User: What is the target, and where is its binding site?

Expert: It is a UPF0033 domain-containing protein from Caldisphaera, possibly just one domain of it. The modelled site is mostly helical, with some loop and strand. All structures and outcomes here are computed, and none has been tested experimentally.

User: Here is the target: MSAQQYDYRGKECPEGYVLVTRLLSKLNPGETIEVIMDSWRCATMIAYEFAKVASIEMKVDKLNQKDIKFVFKKKVQ

And here is the starting binder, a 123-residue nanobody: DVQLVESGGGLVQPGGSLRLSCAASGFTFSLRLMGWFRQAPGKEREFIGGITLSGSLAYYAVSVKGRFTISRDNSKNTLYLQMNSLRPEDTAVYYCAASKLFVLDREEDAAYWGQGTLVTVSS

Folding the sequences together gives this model.
Amino acid sequence: MSAQQYDYRGKECPEGYVLVTRLLSKLNPGETIEVIMDSWRCATMIAYEFAKVASIEMKVDKLNQKDIKFVFKKKVQ
Amino acid sequence: DVQLVESGGGLVQPGGSLRLSCAASGFTFSLRLMGWFRQAPGKEREFIGGITLSGSLAYYAVSVKGRFTISRDNSKNTLYLQMNSLRPEDTAVYYCAASKLFVLDREEDAAYWGQGTLVTVSS
Repeated sequence: MSAQQYDYRGKECPEGYVLVTRLLSKLNPGETIEVIMDSWRCATMIAYEFAKVASIEMKVDKLNQKDIKFVFKKKVQ
Repeated sequence: DVQLVESGGGLVQPGGSLRLSCAASGFTFSLRLMGWFRQAPGKEREFIGGITLSGSLAYYAVSVKGRFTISRDNSKNTLYLQMNSLRPEDTAVYYCAASKLFVLDREEDAAYWGQGTLVTVSS
């Protein structure tokens, strides 16, 4: 029901990118995770790199002036 | 058939520079993270750096950060490694690798490997 949430505030790229991609590589089809970040630069790079990856659904929300939440879901097919 | 073919290795003096290339075929190059590993004599193969699908971000092992630059040209299916300020401890066989999925910083993350190109840094 609830997606597992990962708090990666304080992580800059490239470390933040590697951490997120490690999580995404372990997703089972249909699974959803949430990732919290506060580096706008790193979040923008992650969003750019995954915008064209058909197997992953991605939603990006601003939680407040600093914090950004990704919702990632691995497609079933 | 998948192929990764490294080239550009050789003998170089300490402080010198060298540029390696990796020509890829047999898979969709732009959908794989690409990276470089190296194996010094008598040591385990180590990750030295990787690059994202588009080439917008590269990341490096601490031992080479600031000295090595990774780039890719998706129109030529080619990965590059620019090595500057070379040291004797950079002597190794350098391997090109392509990811299985979305990450590449360990040997187990790689689906495909090249045969390697030798770099020797010596006076």

How is each mutant judged?

Expert: Each is built on the incumbent, the best design so far, and compared with it. Swaps are always in the binder, and numbering is sequential along each chain, with no antibody scheme. The starting design has no reliable predicted pose, so what its residues touch is unknown.

User: L57T, in CDR2: keep or toss, binding-wise?

Expert: Toss; predicted binding worsens. Threonine is shorter and more polar than leucine, so lost hydrophobic surface may matter, but the mutant has no dependable pose to confirm that.

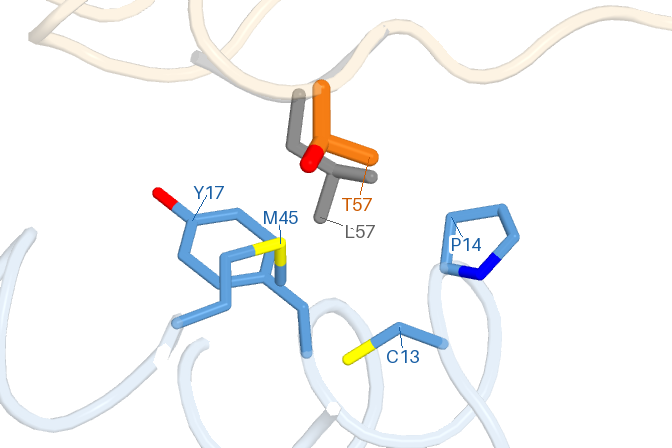
L57T is shown near target Cys13, Pro14, Tyr17 and Met45, with the old side chain gray, the new one orange and target residues blue. These views use one predicted model apiece and draw its polar contacts as dashes; the description keeps to bonds found in a majority of the models.

User: Does D109F, in CDR3, compromise recognition of the target?

Expert: No, predicted recognition is essentially unaffected. Trading a negative charge for an aromatic ring leaves the placement uncertain, and the incumbent keeps its aspartate.

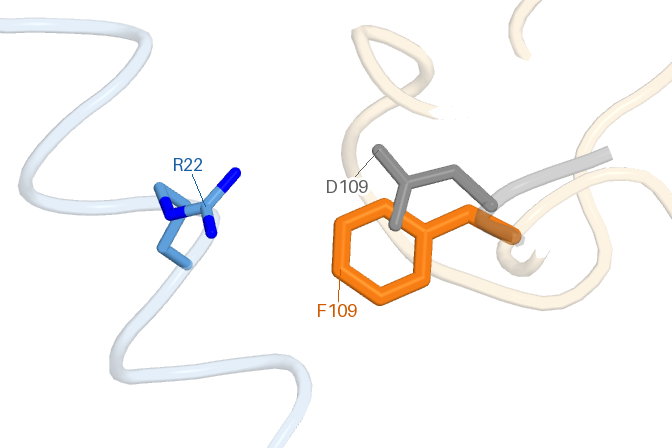
D109F is shown with target Arg22.

User: If the binder carried R106P in CDR3, would its binding get stronger?

Expert: No, it is predicted to weaken instead. Proline removes a positive charge and restricts the backbone. Either could matter, and with the pose unresolved, no contacts distinguish them.

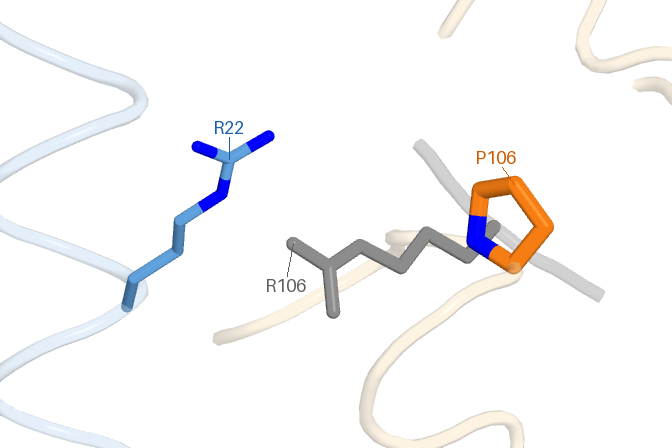
R106P is shown with target Arg22.

User: Where does the CDR2 mutant L53Y stand relative to the incumbent?

Expert: About level in predicted binding. Tyrosine's ring and hydroxyl bring no evident advantage and no trustworthy pose, so leucine stays.

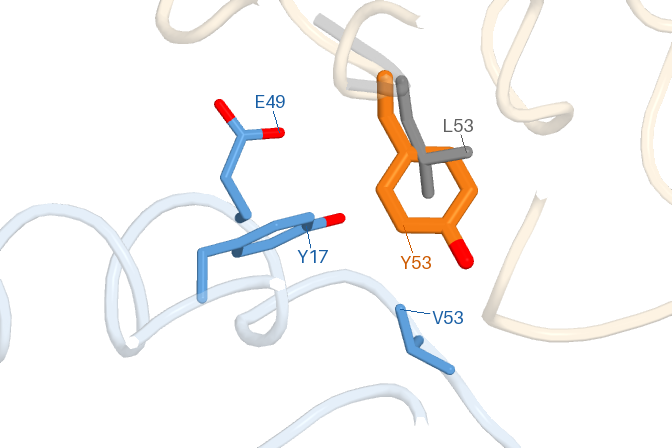
L53Y is shown with target Tyr17, Glu49 and Val53.

User: Is F102G, in CDR3, likely to make the binder stickier?

Expert: No, it is predicted to be less sticky. Glycine removes a large hydrophobic side chain and can loosen the loop. That is a plausible cost, though the contacts remain unknown.

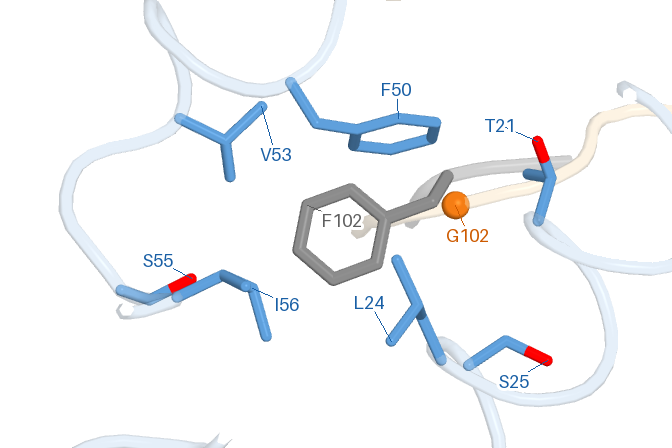
F102G is shown with target Thr21, Leu24, Ser25, Phe50, Val53, Ser55 and Ile56.

User: S54G, in CDR2: keep or toss?

Expert: Toss; computed binding worsens. The binder is still not placed with any certainty, but this position may benefit from having a side chain, or from a less flexible backbone.

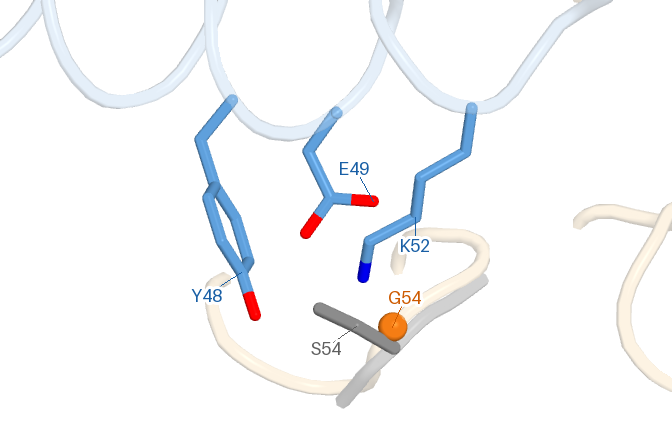
S54G is shown with target Tyr48, Glu49 and Lys52.

User: Does V103Y, in CDR3, compromise recognition?

Expert: Yes, predicted recognition suffers. A long aromatic side chain may not fit where compact valine does, though there is no reliable structure to show a clash.

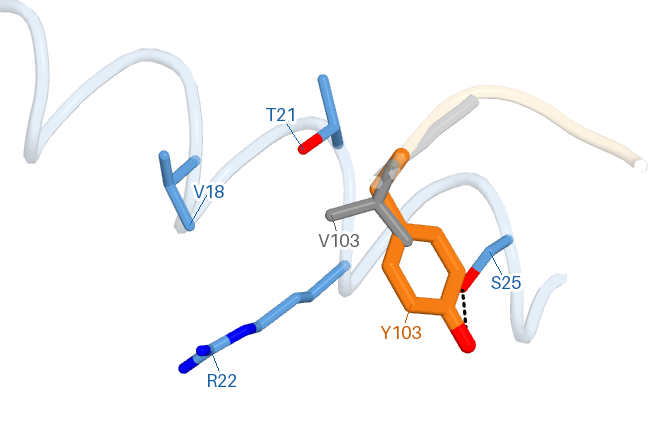
V103Y is shown with target Val18, Thr21, Arg22 and Ser25.

User: If the binder carried T52F in CDR2, would it bind more strongly?

Expert: No, modelled binding weakens. Phenylalanine adds bulk and removes a hydroxyl, and either might be unwelcome here. The mutant's placement is too doubtful for its neighbours to count as contacts.

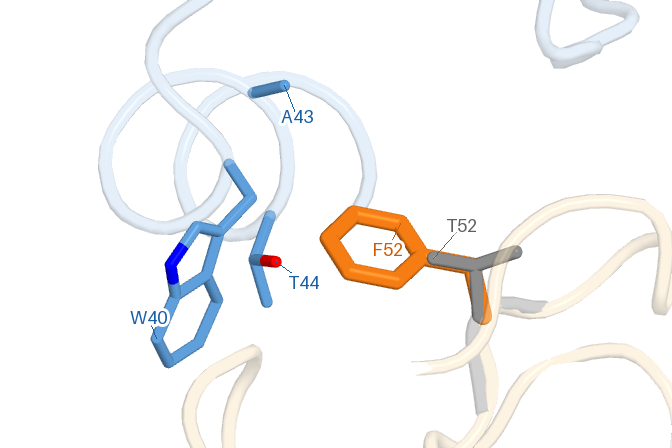
T52F is shown near target Trp40, Ala43 and Thr44, with the old binder laid onto the new pose.

User: Where does A58M, also in CDR2, stand against the incumbent?

Expert: Roughly level, by prediction. Methionine's longer, flexible side chain does not settle the pose, and the swap is not carried forward.

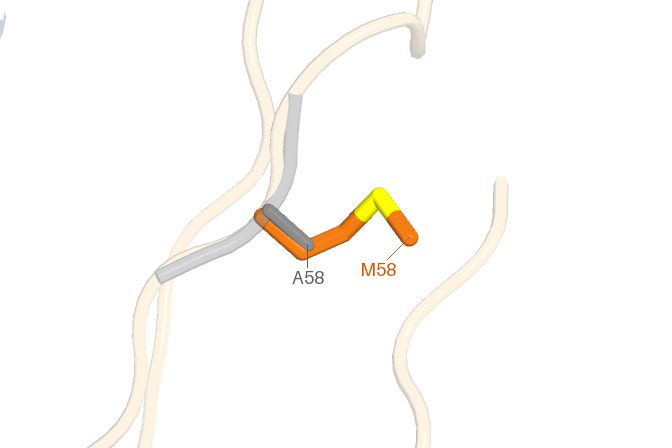
A58M is shown with no target residue close enough to be drawn.

User: Is S54T likely to make the binder stickier?

Expert: No, expected binding is about unchanged. Threonine retains serine's hydroxyl and adds a methyl group, apparently too little to matter. The docking stays ambiguous, and serine remains.

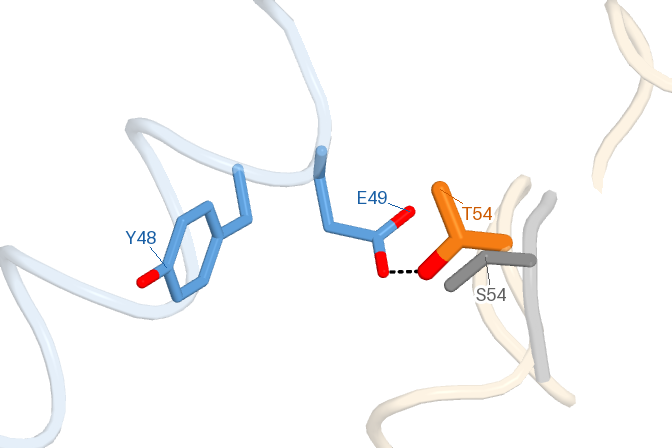
S54T is shown with target Tyr48 and Glu49.

User: Y59N, in CDR2: keep or toss?

Expert: Toss; predicted binding drops. Asparagine can form hydrogen bonds but lacks tyrosine's broad ring. Lost packing surface is a reasonable guess, without a firm pose behind it.

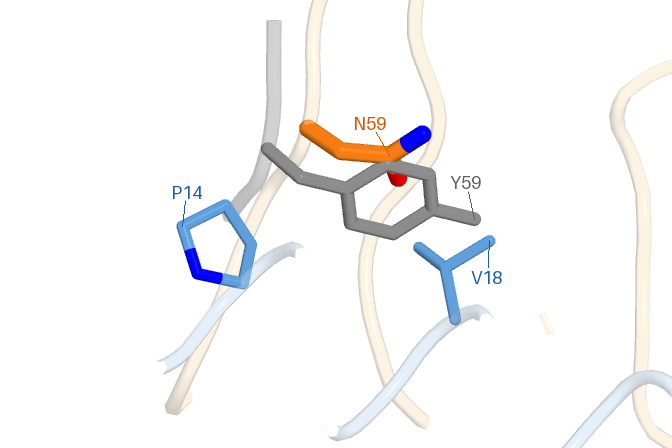
Y59N is shown with target Pro14 and Val18.

User: Does Y59E, at the same position, compromise recognition?

Expert: Yes, computed recognition is compromised, and the pose is again uncertain. Both a neutral and a charged polar replacement fall behind, which suggests the ring itself is useful.

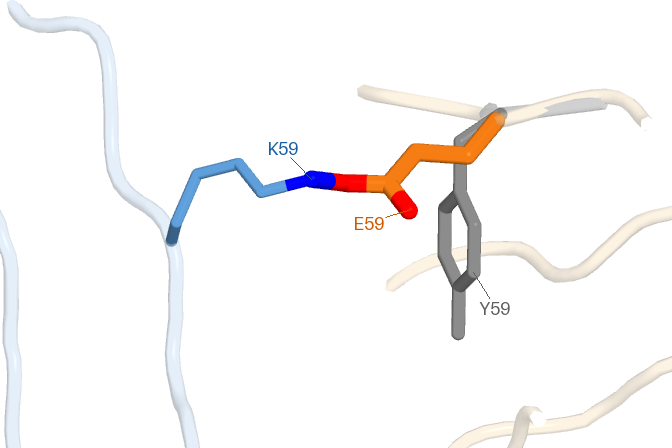
Y59E is shown near target Lys59, with the old binder laid onto the new pose.

User: If the binder carried D105Q in CDR3, would binding get stronger?

Expert: No, it is predicted to stay about the same. Replacing the acid with a longer, neutral amide yields no well-defined interface, so the starting design is still the incumbent.

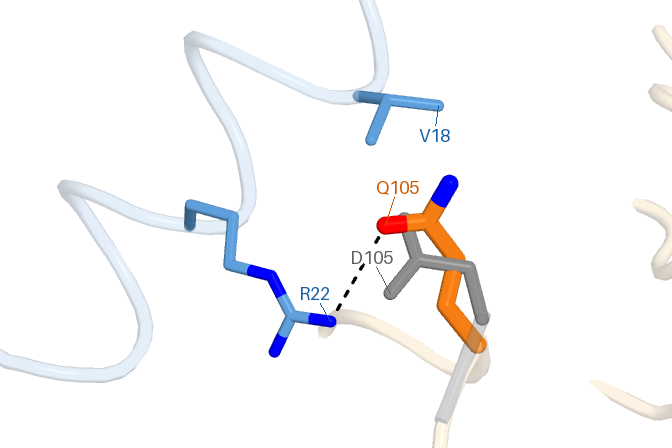
D105Q is shown with target Val18 and Arg22.

User: Where does S54L, in CDR2, stand relative to the incumbent?

Expert: Ahead in predicted binding, and it becomes the new incumbent. There is now a credible pose, in which binder Leu54 rests against target Tyr48 and Glu49, and its backbone forms a hydrogen bond with Glu49.

Leucine can cover part of an aromatic ring and the carbon stem of a glutamate. With glycine worse and threonine level, the likely lesson is that this position rewards a nonpolar side chain with enough reach. The backbone bond needs no particular side chain, though better packing may help position it.

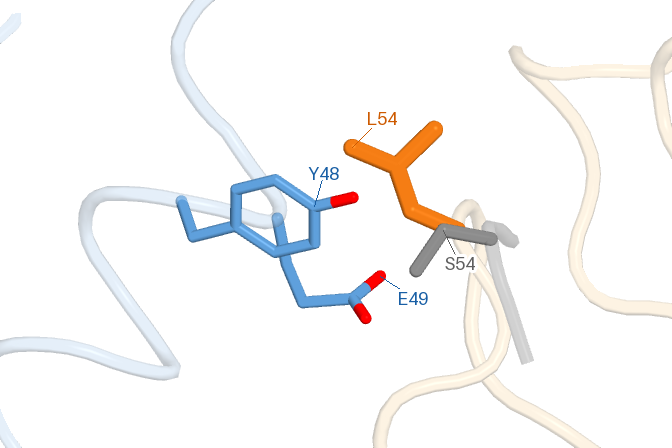
S54L is shown with target Tyr48 and Glu49.

User: In that incumbent, CDR2's Thr52 lies against target Tyr17 and Glu49 and hydrogen-bonds to Glu49. Is T52S likely to make the binder stickier?

Expert: Yes, it is predicted to be stickier, and T52S/S54L becomes the incumbent. Serine keeps both contacts and the hydrogen bond. Elsewhere, binder Tyr59 gains contact with target Pro14 and Val18, while binder Leu57 leaves Pro14, and binder Phe102 and Val103 lose their packing against target Thr21.

Dropping the methyl while keeping the hydroxyl may let CDR2 settle more comfortably on the helices. Tyr59's new partners are both nonpolar, which fits the poor showing of its polar replacements.

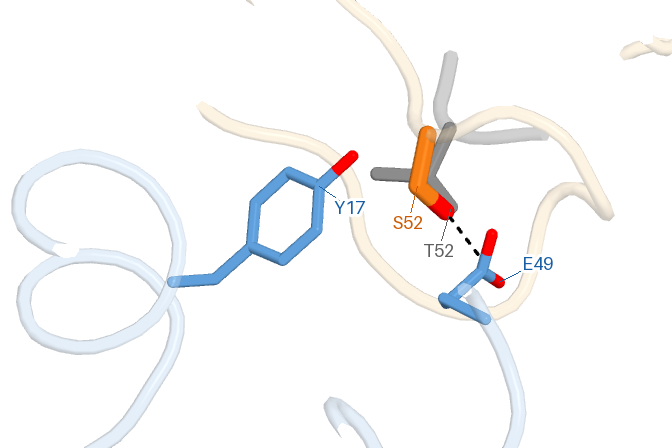
T52S is shown with target Tyr17 and Glu49.

User: Ser56 in CDR2 touches target Tyr48 and hydrogen-bonds to Glu49 through both backbone and side chain. S56G: keep or toss?

Expert: Toss; modelled binding worsens. Glycine retains the backbone bond to target Glu49 but loses the side-chain bond and the Tyr48 contact. Serine's hydroxyl probably helps satisfy the carboxylate, which needs polar partners as the binder displaces the water around it.

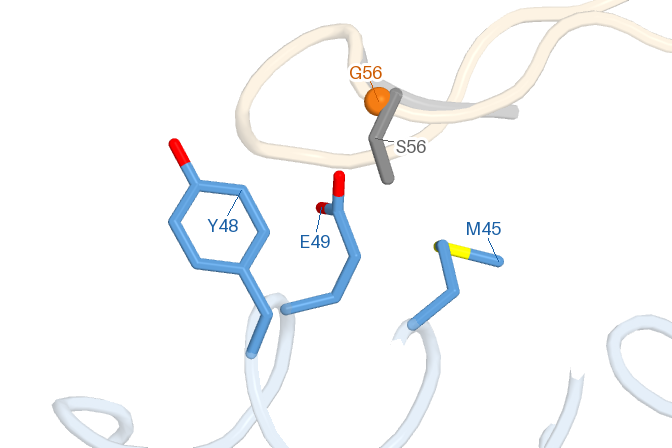
S56G is shown with target Met45, Tyr48 and Glu49.

User: Binder Ser52 sits against target Tyr17 and Glu49, hydrogen-bonding to the latter. Does S52Y compromise recognition?

Expert: Yes, predicted recognition is severely compromised, and the binder can no longer be placed reliably. Tyrosine has a hydroxyl too, but at the far end of a bulky ring. Since phenylalanine also fares poorly and serine beats threonine, the space here appears tight. Serine stays.

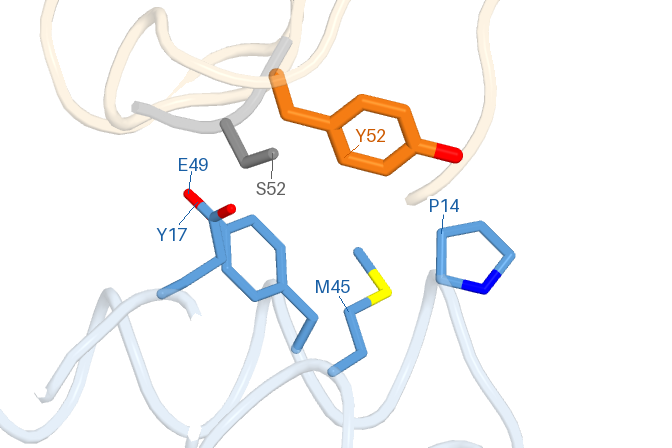
S52Y is shown with target Pro14, Tyr17, Met45 and Glu49.

User: CDR3's Phe102 nestles against target Leu24, Phe50, Val53 and Ile56, with backbone hydrogen bonds to Thr21 and Ser25. If the binder carried F102I, would binding get stronger?

Expert: No, computed binding stays about the same, so phenylalanine is retained. Isoleucine keeps only the Leu24 contact. Binder Val103 regains target Thr21, while binder Leu101 loses target Ser25.

The contacts do not explain why so much loss costs so little. Given the earlier setback with glycine, a substantial hydrophobic side chain may matter more than the ring, although those swaps are on different incumbents.

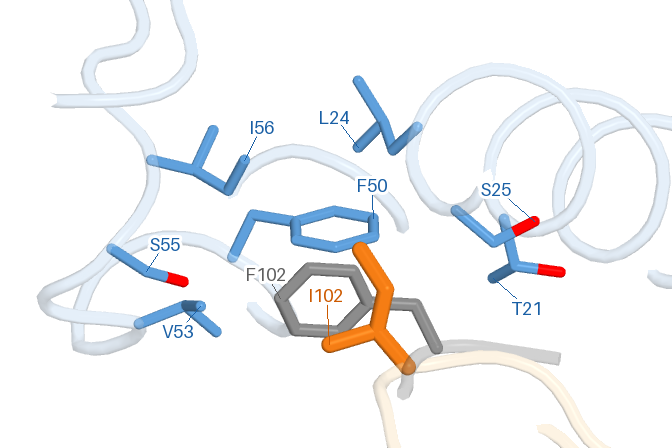
F102I is shown with target Thr21, Leu24, Ser25, Phe50, Val53, Ser55 and Ile56.

User: Leu33 in CDR1 only grazes target Tyr17. Where does L33V stand relative to the incumbent?

Expert: Far ahead in predicted binding, so the swap is kept. Valine still just brushes Tyr17, and the differences lie elsewhere. Binder Tyr59 gains packing against target Tyr17, binder Val103 meets target Thr21, and binder Asp109 forms a salt bridge with target Arg22. Binder Phe102 gives up its backbone bond to Thr21.

The benefit is probably indirect: a shorter side chain in CDR1 may leave room for the other loops to seat better.

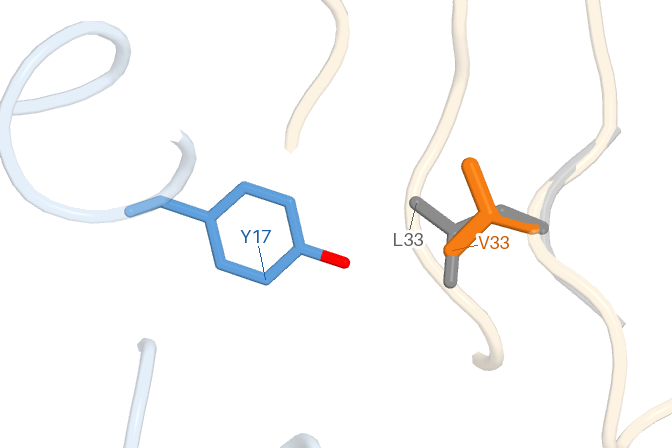
L33V is shown with target Tyr17.

User: Which design is best overall?

Expert: L33V/T52S/S54L, which is predicted to bind far better than the start and has a confidently modelled interface. Its sequence is: DVQLVESGGGLVQPGGSLRLSCAASGFTFSLRVMGWFRQAPGKEREFIGGISLLGSLAYYAVSVKGRFTISRDNSKNTLYLQMNSLRPEDTAVYYCAASKLFVLDREEDAAYWGQGTLVTVSS

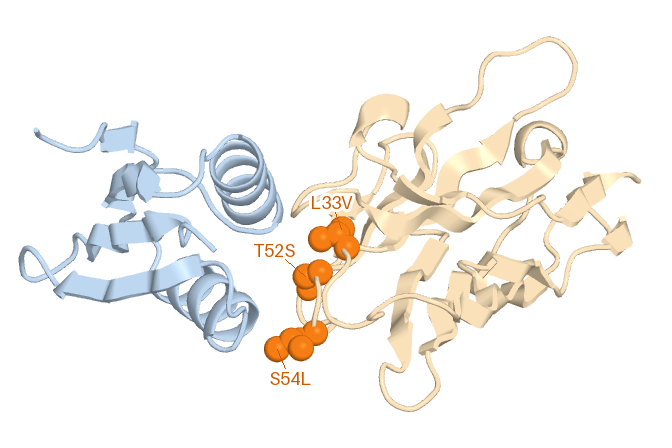
The final complex is shown with the target pale blue, the binder pale orange and the side chains of L33V/T52S/S54L as orange spheres.

User: What does this target want from a binder?

Expert: The predictions favor a CDR2 that surrounds target Glu49 with hydrogen bonds, from the side chains of Ser52 and Ser56 and the backbone of Leu53, Leu54 and Ser56. Nonpolar packing flanks this polar centre. Binder Leu54 covers target Tyr48, binder Leu57 meets target Cys13, Tyr17 and Met45, and binder Tyr59 lies across target Pro14, Tyr17 and Val18.

In CDR3, they favor a sizeable hydrophobic residue at 102, facing the patch around target Leu24, and compact valine at 103, against target Thr21 and Arg22. Both make backbone bonds to target Ser25, which binder Leu101 also touches. Binder Asp105 and Asp109 form salt bridges with Arg22, though their worth is uncertain, since replacing either in the starting design changes little. Binder Arg106 puts a like charge near Arg22, yet proline, the only replacement tried, fares worse.

Overall, the predictions favor valine over leucine at binder position 33, serine at 52 and 56, and leucine at 54. They argue against aromatic bulk at 52 or 103, glycine at 54, 56 or 102, and smaller polar side chains at 57 or 59.